The target is a YbaK/aminoacyl-tRNA synthetase-associated domain-containing protein from Chloroflexota.

Target sequence: MSIPGYDENLRLLQESGVPFAIHEHEPYTNHQEMGDKLPFPIEALLKTIAFRVKDSFWILAGIRAPDRADYKKLATLFGIKRGDIVAGSPEEILSDLGQEIGGVGPLSCHENVKVVIDQNLLPLGKVYCGMGRRDITLEIQLNDLLKIANAQVELIVK

Starting binder: MEKYERAKKILEEAFEKAVKEFKERNPNLDKEKLKKVEKLLKKAFDYLIDSGVLDYDVVADWLANKLAEEFDDLDDEIYDLFKDAYYSKYEKQ

Here is the predicted structure of the unmutated complex.
């Protein structure tokens, strides 16, 4: 299956020269199943939610799996109205980011995308996250991910 | 695709239970607001499931986020109720 955002993100990672691993699996039905089948604790999961800012840009918000993104904090961070932030739909995420919802990662080669990683992830060394496909998990050092994604680190969870 | 259909069924049952419990826990909620919440959640759930999503955490985030676009104070409750309902149904499988 060809997913353009995944292909672009893979190329970005390969060109960066940082160590990473790609894990192929069936699309997960729950994260406990994921932890049982892959050798990592659920605390190392970085889940990514794609938010669209009306008439402007995308936000890729990376947070801890049990947490929820805080719309008010995101709005303050980017100097925008809370009401302009909406969750990206499956169709929008695929068309604009080239990624499948449920497989979104905090990487994008697209110009109008801002990446924010929640500061509560900072204690982690290695993280596991999406990179565009529901059946792929990226394994990478958090510090390398932050650099490659050109990510801001802020408190963005409730 | 028996695994897909099984997973989808669990998600559907979890959604139904979560909405039922939401209504039971909010008996004094304005009737018009409740009706809007139910319609929004059903539309959001169906859309995501039809797109092929099987991951319950993605569903929970989606439902909560769609609700948060209109109702700041209800999204955390639906998130928790859906996840609790999912685990209840998942353990019986």
């Amino acid at each position: 299956m060809s997913i353009p955002g995944y292909d672009e993100n893979l190329r970005l990672l390969q060109e960066s020269g940082v160590p990473f691993a790609i894990h192929e699996h069936e699309p997960y039905t729950n994260h406990q199943e994921m932890g049982d089948k892959l050798p990592f604790p659920i605390e190392a999961l970085l889940k990514t939610i794609a938010f669209r800012v009306k008439d402007s840009f995308w936000i890729l918000a990376g947070i801890r799996a049990p947490d929820r993104a805080d719309y008010k904090k995101l709005a303050t961070l980017f100097g925008i109205k809370r009401g302009d932030i909406v969750a990206g739909s499956p169709e929008e995420i695929l068309s604009d980011l080239g990624q499948e919802i449920g497989g979104v990662g905090p990487l994008s080669c697209h110009e109008n995308v801002k990446v924010v990683i929640d500061q509560n992830l900072l204690p982690l060394g290695k993280v596991y996250c999406g990179m565009g496909r529901r059946d792929i998990t990226l394994e990478i050092q958090l510090n390398d991910l932050l650099k490659i994604a050109n990510a801001q680190v802020e408190l963005i969870v409730k | 695709m028996e695994k897909y259909e099984r997973a989808k069924k669990i998600l559907e049952e979890a959604f139904e239970k979560a909405v039922k419990e939401f209504k039971e826990r909010n008996p004094n909620l304005d009737k018009e607001k409740l009706k809007k919440v139910e319609k929004l959640l059903k539309k959001a759930f169906d859309y995501l499931i039809d797109s092929g999503v099987l991951d319950y955490d993605v569903v929970a985030d989606w439902l909560a986020n769609k609700l948060a676009e209109e109702f700041d104070d209800l999204d955390d409750e639906i998130y928790d109720l859906f996840k609790d309902a999912y685990y209840s149904k998942y353990e019986k499988q």

All structures and binding changes here are computed predictions, not measurements.

## Design 1: Asp76 to tyrosine

With tyrosine in place of Asp76, predicted affinity sinks far below that of the starting binder, our first template. Asp76, in helix 4, forms salt bridges with the target's Arg68 and Lys158. The variant has no reliable placement on the target, plausibly because a neutral ring cannot replace that charge pairing.

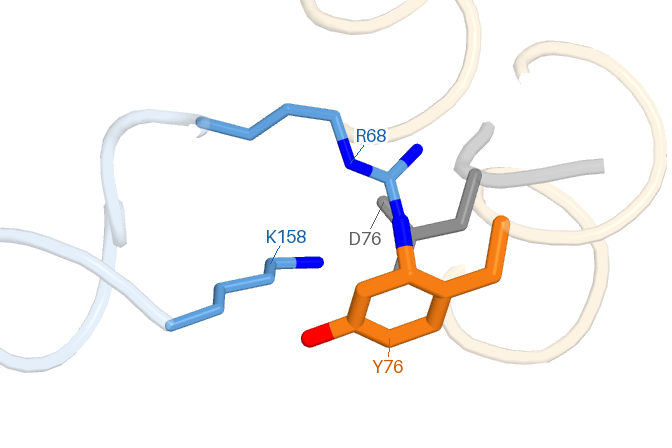
Tyrosine in place of Asp76 near target Arg68 and Lys158, with the old side chain gray, the new one orange and target residues blue. The close-ups each come from a single predicted structure, whose polar contacts are dashed; the text counts only contacts that most of the models share.

## Design 2: Leu54 to asparagine

The binder with asparagine in place of Leu54 is predicted to underperform the template badly. This loop leucine only grazes target Tyr28 and Thr29, yet the variant's docking becomes uncertain. Such light contacts do not explain the loss; perhaps leucine supports the loop's shape.

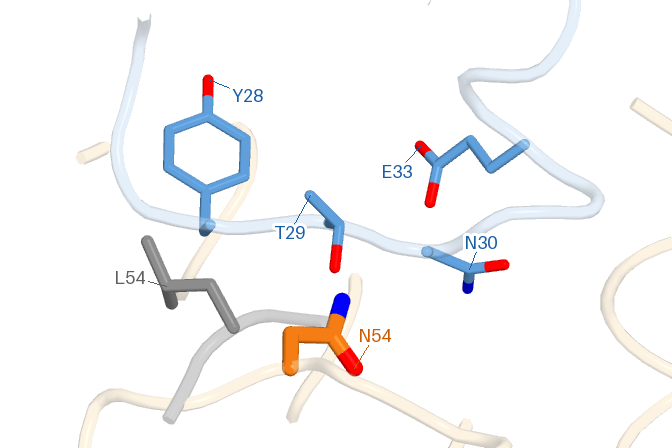
Asparagine in place of Leu54, near target Tyr28, Thr29, Asn30 and Glu33.

## Design 3: Val53 to asparagine

Asparagine in place of Val53 appears to compromise predicted binding severely. Valine, in the same loop, just reaches target Ile101 and Arg134, and the swap leaves no trustworthy complex. A polar amide may be a poor neighbour for the target's isoleucine.

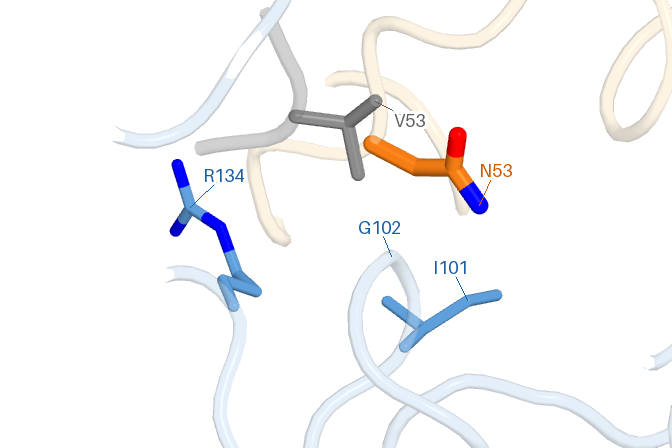
Asparagine in place of Val53, near target Ile101, Gly102 and Arg134.

## Design 4: Ala64 to glycine

Put glycine in place of Ala64, and the design is expected to bind far less readily. Either residue, in helix 3, only brushes target Arg68. Elsewhere, binder Asp57 gains a hydrogen bond to the backbone of target His31, while binder Tyr79 loses its bond to target Lys47. Glycine's flexibility tends to destabilize helices, which may be the cost here.

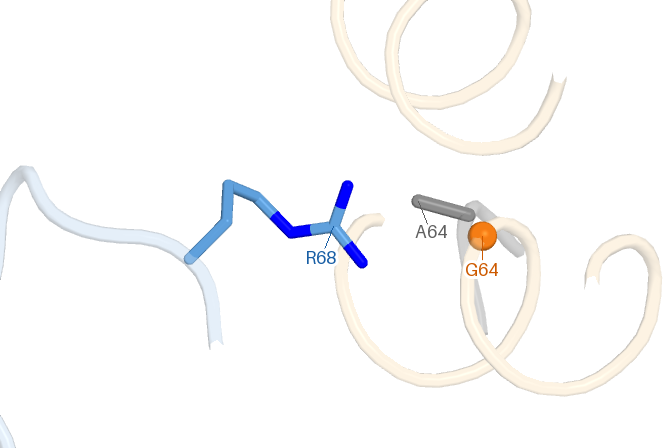
Glycine in place of Ala64, beside target Arg68.

## Design 5: Ala68 to glutamate

With glutamate in place of Ala68, computed affinity falls far below the template's. This helix 3 alanine hydrogen-bonds through its backbone to target Arg82. An acid near arginine sounds attractive, but the variant cannot be placed with confidence, suggesting too little room for the longer side chain.

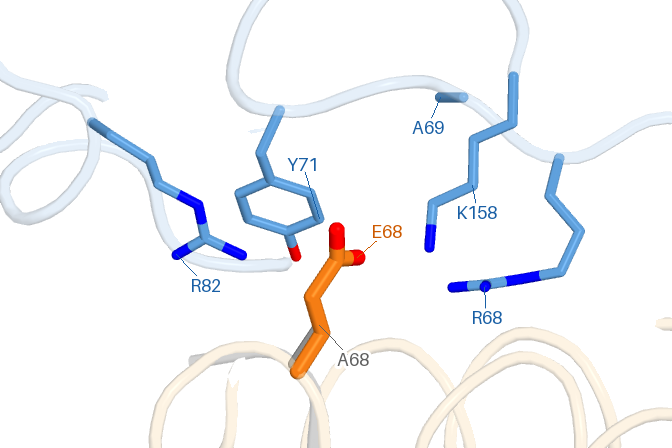
Glutamate in place of Ala68, overlaid on the template's pose near target Arg68, Tyr71 and Arg82.

## Design 6: Glu69 to lysine

The binder with lysine in place of Glu69 trails the template by a wide predicted margin. Glutamate, in helix 3, rests against target Val86 and hydrogen-bonds to the backbone of target Ala87. Lysine keeps the Val86 contact but loses the bond, perhaps because its side chain cannot act as an acceptor. Binder Tyr79 also loses its bond to target Lys47.

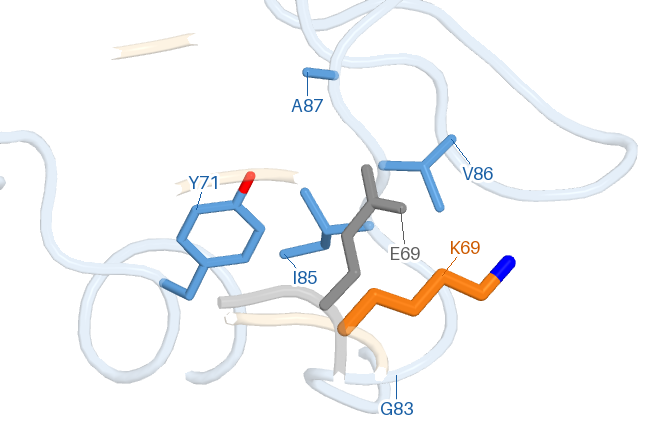
Lysine in place of Glu69, near target Tyr71, Val86 and Ala87.

## Design 7: Val53 to tryptophan

Tryptophan in place of Val53 appears to weaken modelled binding greatly. Where valine made little contact, tryptophan lies against target Pro90 and Ile101 and hydrogen-bonds to the backbone of target Gly88. Despite further gains elsewhere, binder Tyr47, Leu48 and Ser51 lose contacts with target Ser89, Ile101 and Arg134, respectively. Together with the asparagine result, this suggests a site suited to something small and nonpolar.

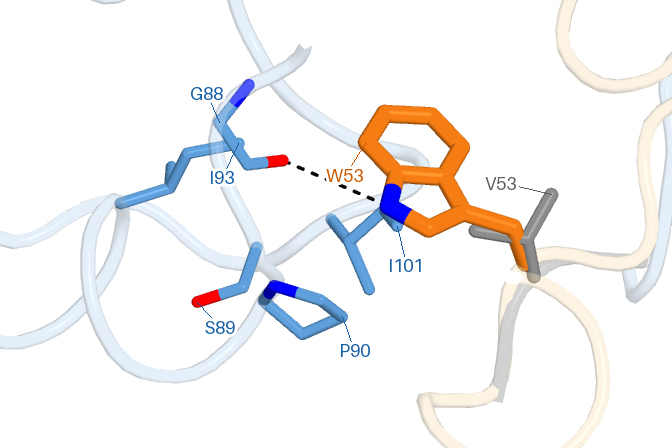
Tryptophan in place of Val53 near target Gly88, Pro90 and Ile101, with the old binder overlaid on the new pose.

## Design 8: Val58 to methionine

With methionine in place of Val58, the design is predicted to bind much less readily. Valine, in helix 3, sits against target Gly102, and methionine reaches target Ile101 as well. That isoleucine trades binder Leu48 for Val53 as a partner, and binder Tyr79 loses its bond to target Lys47. The longer chain may disturb a close fit.

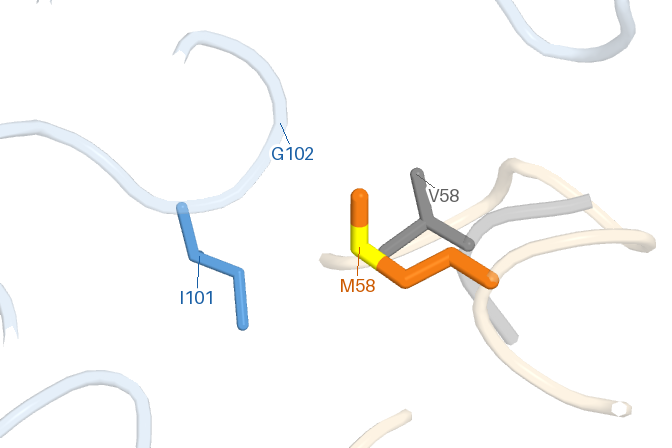
Methionine in place of Val58, beside target Ile101 and Gly102.

## Design 9: Val58 to lysine

Lysine in place of Val58 sends predicted affinity far below the template's. Valine's contact with target Gly102 gives way to a complex too uncertain to interpret. Since uncharged methionine also fares badly, length or shape may matter as much as charge.

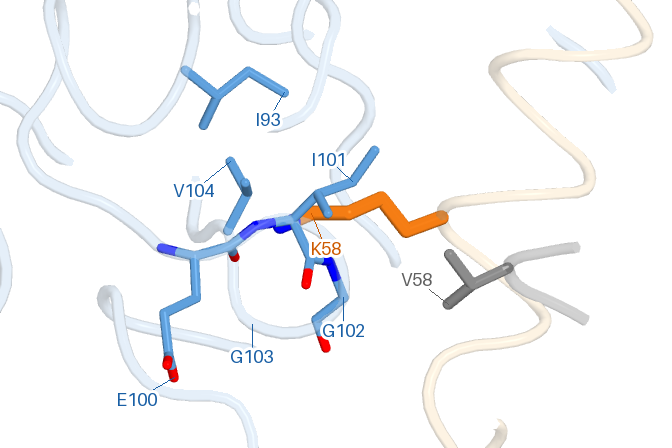
Lysine in place of Val58, overlaid on the template's pose near target Glu100, Ile101 and Gly102.

## Design 10: Lys66 to arginine

The binder with arginine in place of Lys66 is predicted to underperform the template. Lysine, in helix 3, skims target Ala87, and arginine skims target Ser89 too. Binder Ala7 and Asn65 gain packing, while binder Tyr79 again loses its bond to target Lys47. These mixed changes offer no clear explanation.

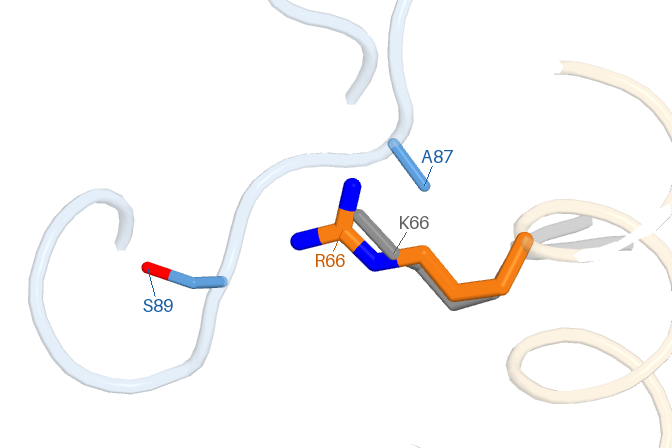
Arginine in place of Lys66, near target Ala87 and Ser89.

## Design 11: Asp57 to glutamate

Glutamate in place of Asp57 appears to boost predicted binding. Aspartate, early in helix 3, simply leans on target His31. Glutamate touches target Asn30 as well and hydrogen-bonds to both the backbone and side chain of His31, probably thanks to its longer reach. Among other shifts, binder Lys3 gains a salt bridge with target Glu33, while binder Leu48 and Ser51 lose contacts. This design becomes the template.

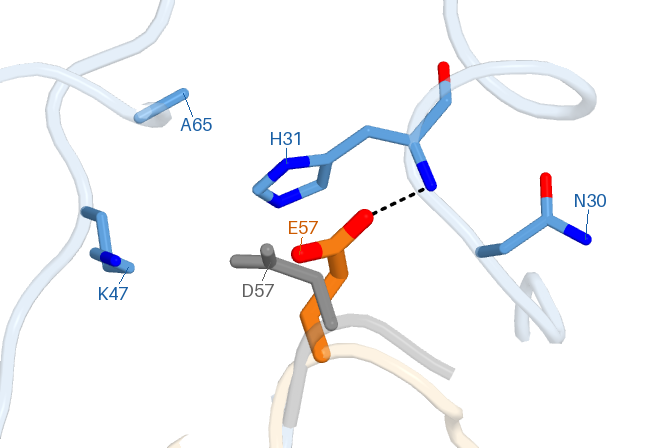
Glutamate in place of Asp57, near target Asn30, His31 and Lys47.

## Design 12: Asp75 to glutamate

Put glutamate in place of Asp75, and the design is expected to bind far less readily than the new template. This helix 4 position keeps its salt bridges with target Arg68 and Lys158 but no longer nestles against the arginine. Binder Glu57 also loses its contact with target Asn30 and its bond to the His31 backbone. Here extra length may shift how the binder sits.

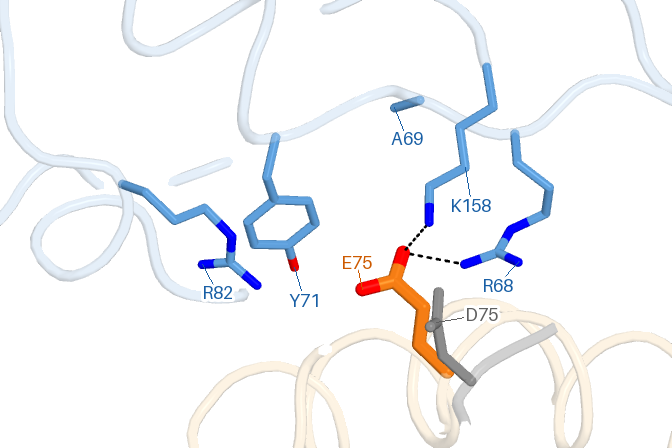
Glutamate in place of Asp75, near target Arg68, Arg82 and Lys158.

## Design 13: Glu69 to lysine, with Glu57

With lysine in place of Glu69, computed affinity drops below the current template's. Lysine touches target Gly83 and Val86 but gives up glutamate's hydrogen bonds to target Tyr71 and the Ala87 backbone. A loss on both templates strengthens the inference that glutamate's hydrogen bonding matters.

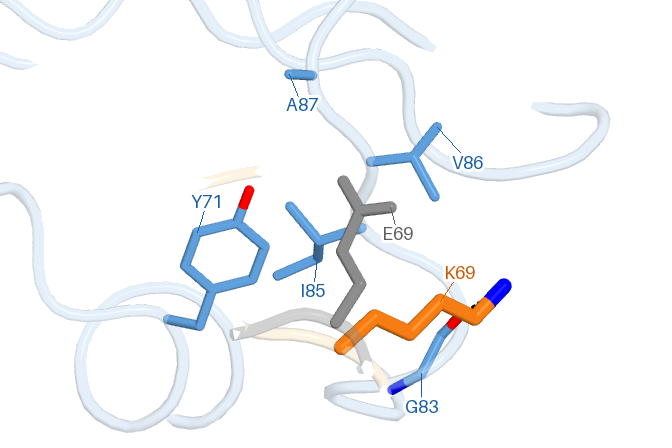
Lysine in place of Glu69, near target Tyr71, Gly83, Val86 and Ala87.

## Design 14: Asp55 to histidine

The binder with histidine in place of Asp55 is predicted to outbind the template. The loop aspartate hardly meets target Tyr28, Thr29 and Asn30, whereas histidine settles against all of them and His31. Its largely neutral ring probably covers this stretch better than a small acid. Binder Lys3, Tyr4 and Tyr47 also gain packing, although Tyr56 leaves target Asn30 and Glu57 loses its bond to the side chain of target His31. The template now carries His55 and Glu57.

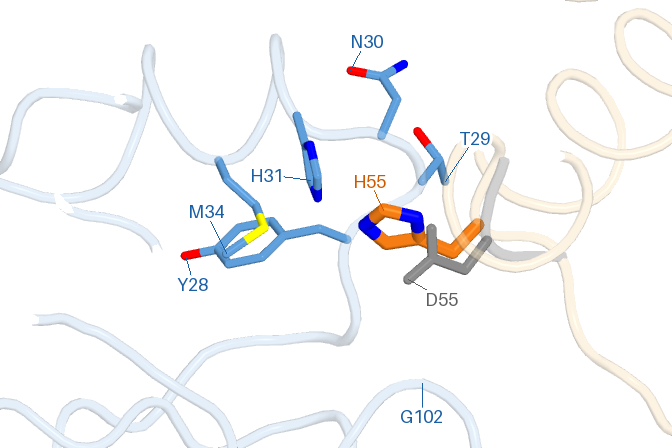
Histidine in place of Asp55, near target Tyr28, Thr29, Asn30 and His31.

## Design 15: Val58 to arginine

Arginine in place of Val58 appears to compromise modelled binding. In this template valine fits against target Ile101 and Gly102; arginine retains only Gly102, and binder Tyr47 loses its packing with target Glu91. Like methionine and lysine, arginine is long and flexible where compact valine seems to fit better.

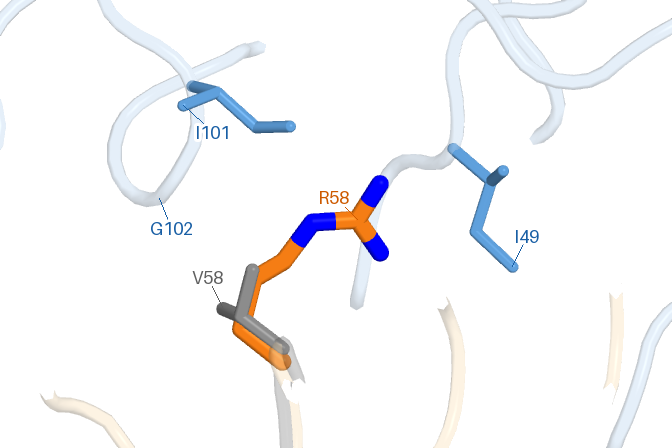
Arginine in place of Val58, near target Ile49, Ile101 and Gly102.

## Design 16: Asn65 to threonine

With threonine in place of Asn65, the design is predicted to bind much less readily. Asparagine, in helix 3, lies against target Tyr71 and bonds to it through the binder's backbone. Threonine also hydrogen-bonds to Tyr71 and adds contacts with target Phe51 and Ala87. However, binder Lys3 and Tyr4 lose packing, and binder Lys66 loses its bond to the backbone of target Ala87. Threonine's branching near the backbone suits helices poorly, which may outweigh the local gains.

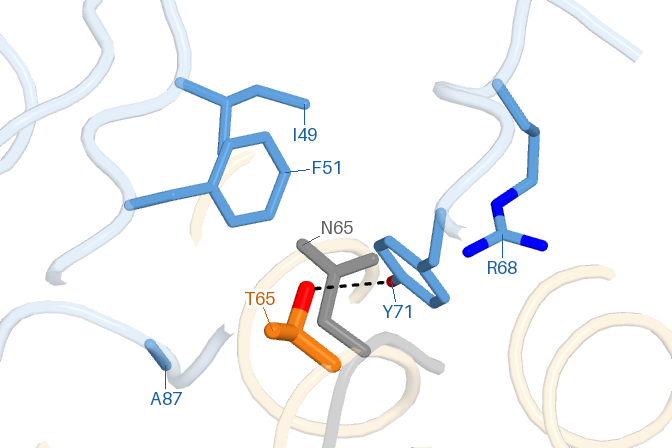
Threonine in place of Asn65, near target Phe51, Tyr71 and Ala87.

## Design 17: Asp75 to glutamate, with His55

With glutamate in place of Asp75, predicted affinity sinks below this template's too. The salt bridge to target Lys158 survives, but both the bridge and the packing with target Arg68 disappear, as do hydrogen bonds from binder Gly52, Lys66 and Glu69. Both tests lose the Arg68 packing, suggesting that aspartate's length matters along with its charge.

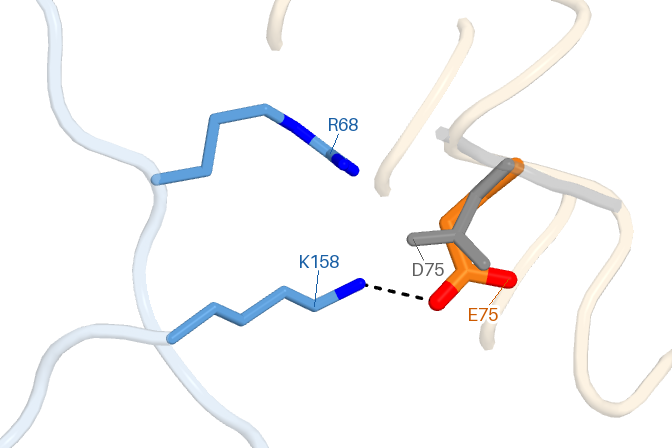
Glutamate in place of Asp75, beside target Arg68 and Lys158.

## Design 18: Tyr56 to phenylalanine

The binder with phenylalanine in place of Tyr56 roughly matches the template in predicted binding. This helix 3 position holds target Thr29 through a backbone-to-backbone hydrogen bond, which persists, so the hydroxyl seems dispensable. Binder Asp72 loses its salt bridge with target Arg82 at no evident cost. The template keeps tyrosine.

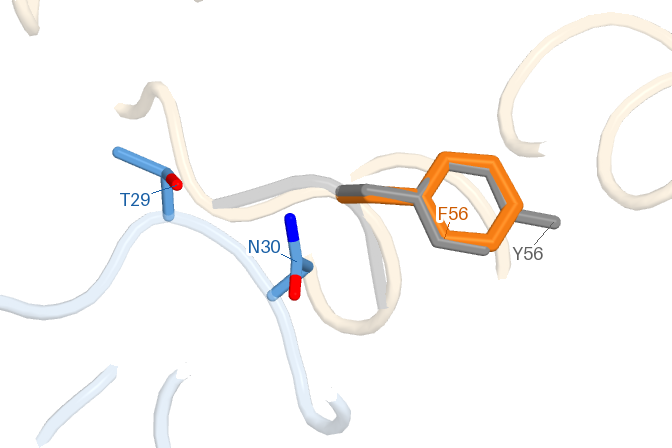
Phenylalanine in place of Tyr56, near target Thr29 and Asn30.

## What the predictions favor

The best design has histidine in place of Asp55 and glutamate in place of Asp57. Its interface is confidently modelled, and its predicted binding is far better than the starting binder's.

Final sequence: MEKYERAKKILEEAFEKAVKEFKERNPNLDKEKLKKVEKLLKKAFDYLIDSGVLHYEVVADWLANKLAEEFDDLDDEIYDLFKDAYYSKYEKQ

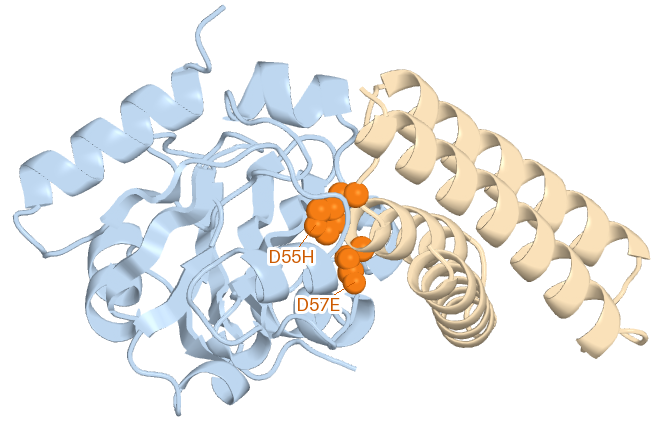
The final complex, with the target pale blue, the binder pale orange and side chains that differ from the start as orange spheres.

The predictions favor a binder that reaches fully onto the target's Tyr28 to His31 stretch, with a histidine ring at binder position 55, a backbone hydrogen bond from 56 and the longer acid at 57. Facing target Arg68 and Lys158, they favor aspartates at binder positions 75 and 76. Along helix 3, they prefer compact valine at 58 against target Ile101 and Gly102, alanine at 64 and 68, asparagine at 65, lysine at 66, and glutamate at 69 to bond with target Tyr71 and Ala87. Binder Asp61 pairs with target Lys47, and binder Tyr47 and Trp62 cover the area around target Ser89, though no swap tests these positions.

They disfavor long side chains at binder position 58, glycine at 64, threonine at 65, charge reversal at 69 and a longer acid at 75. They also argue for leaving the binder's nonpolar Val53 and Leu54 alone, however lightly these touch the target. New contacts at a swapped residue can come with losses elsewhere, so each swap is best judged across the whole interface.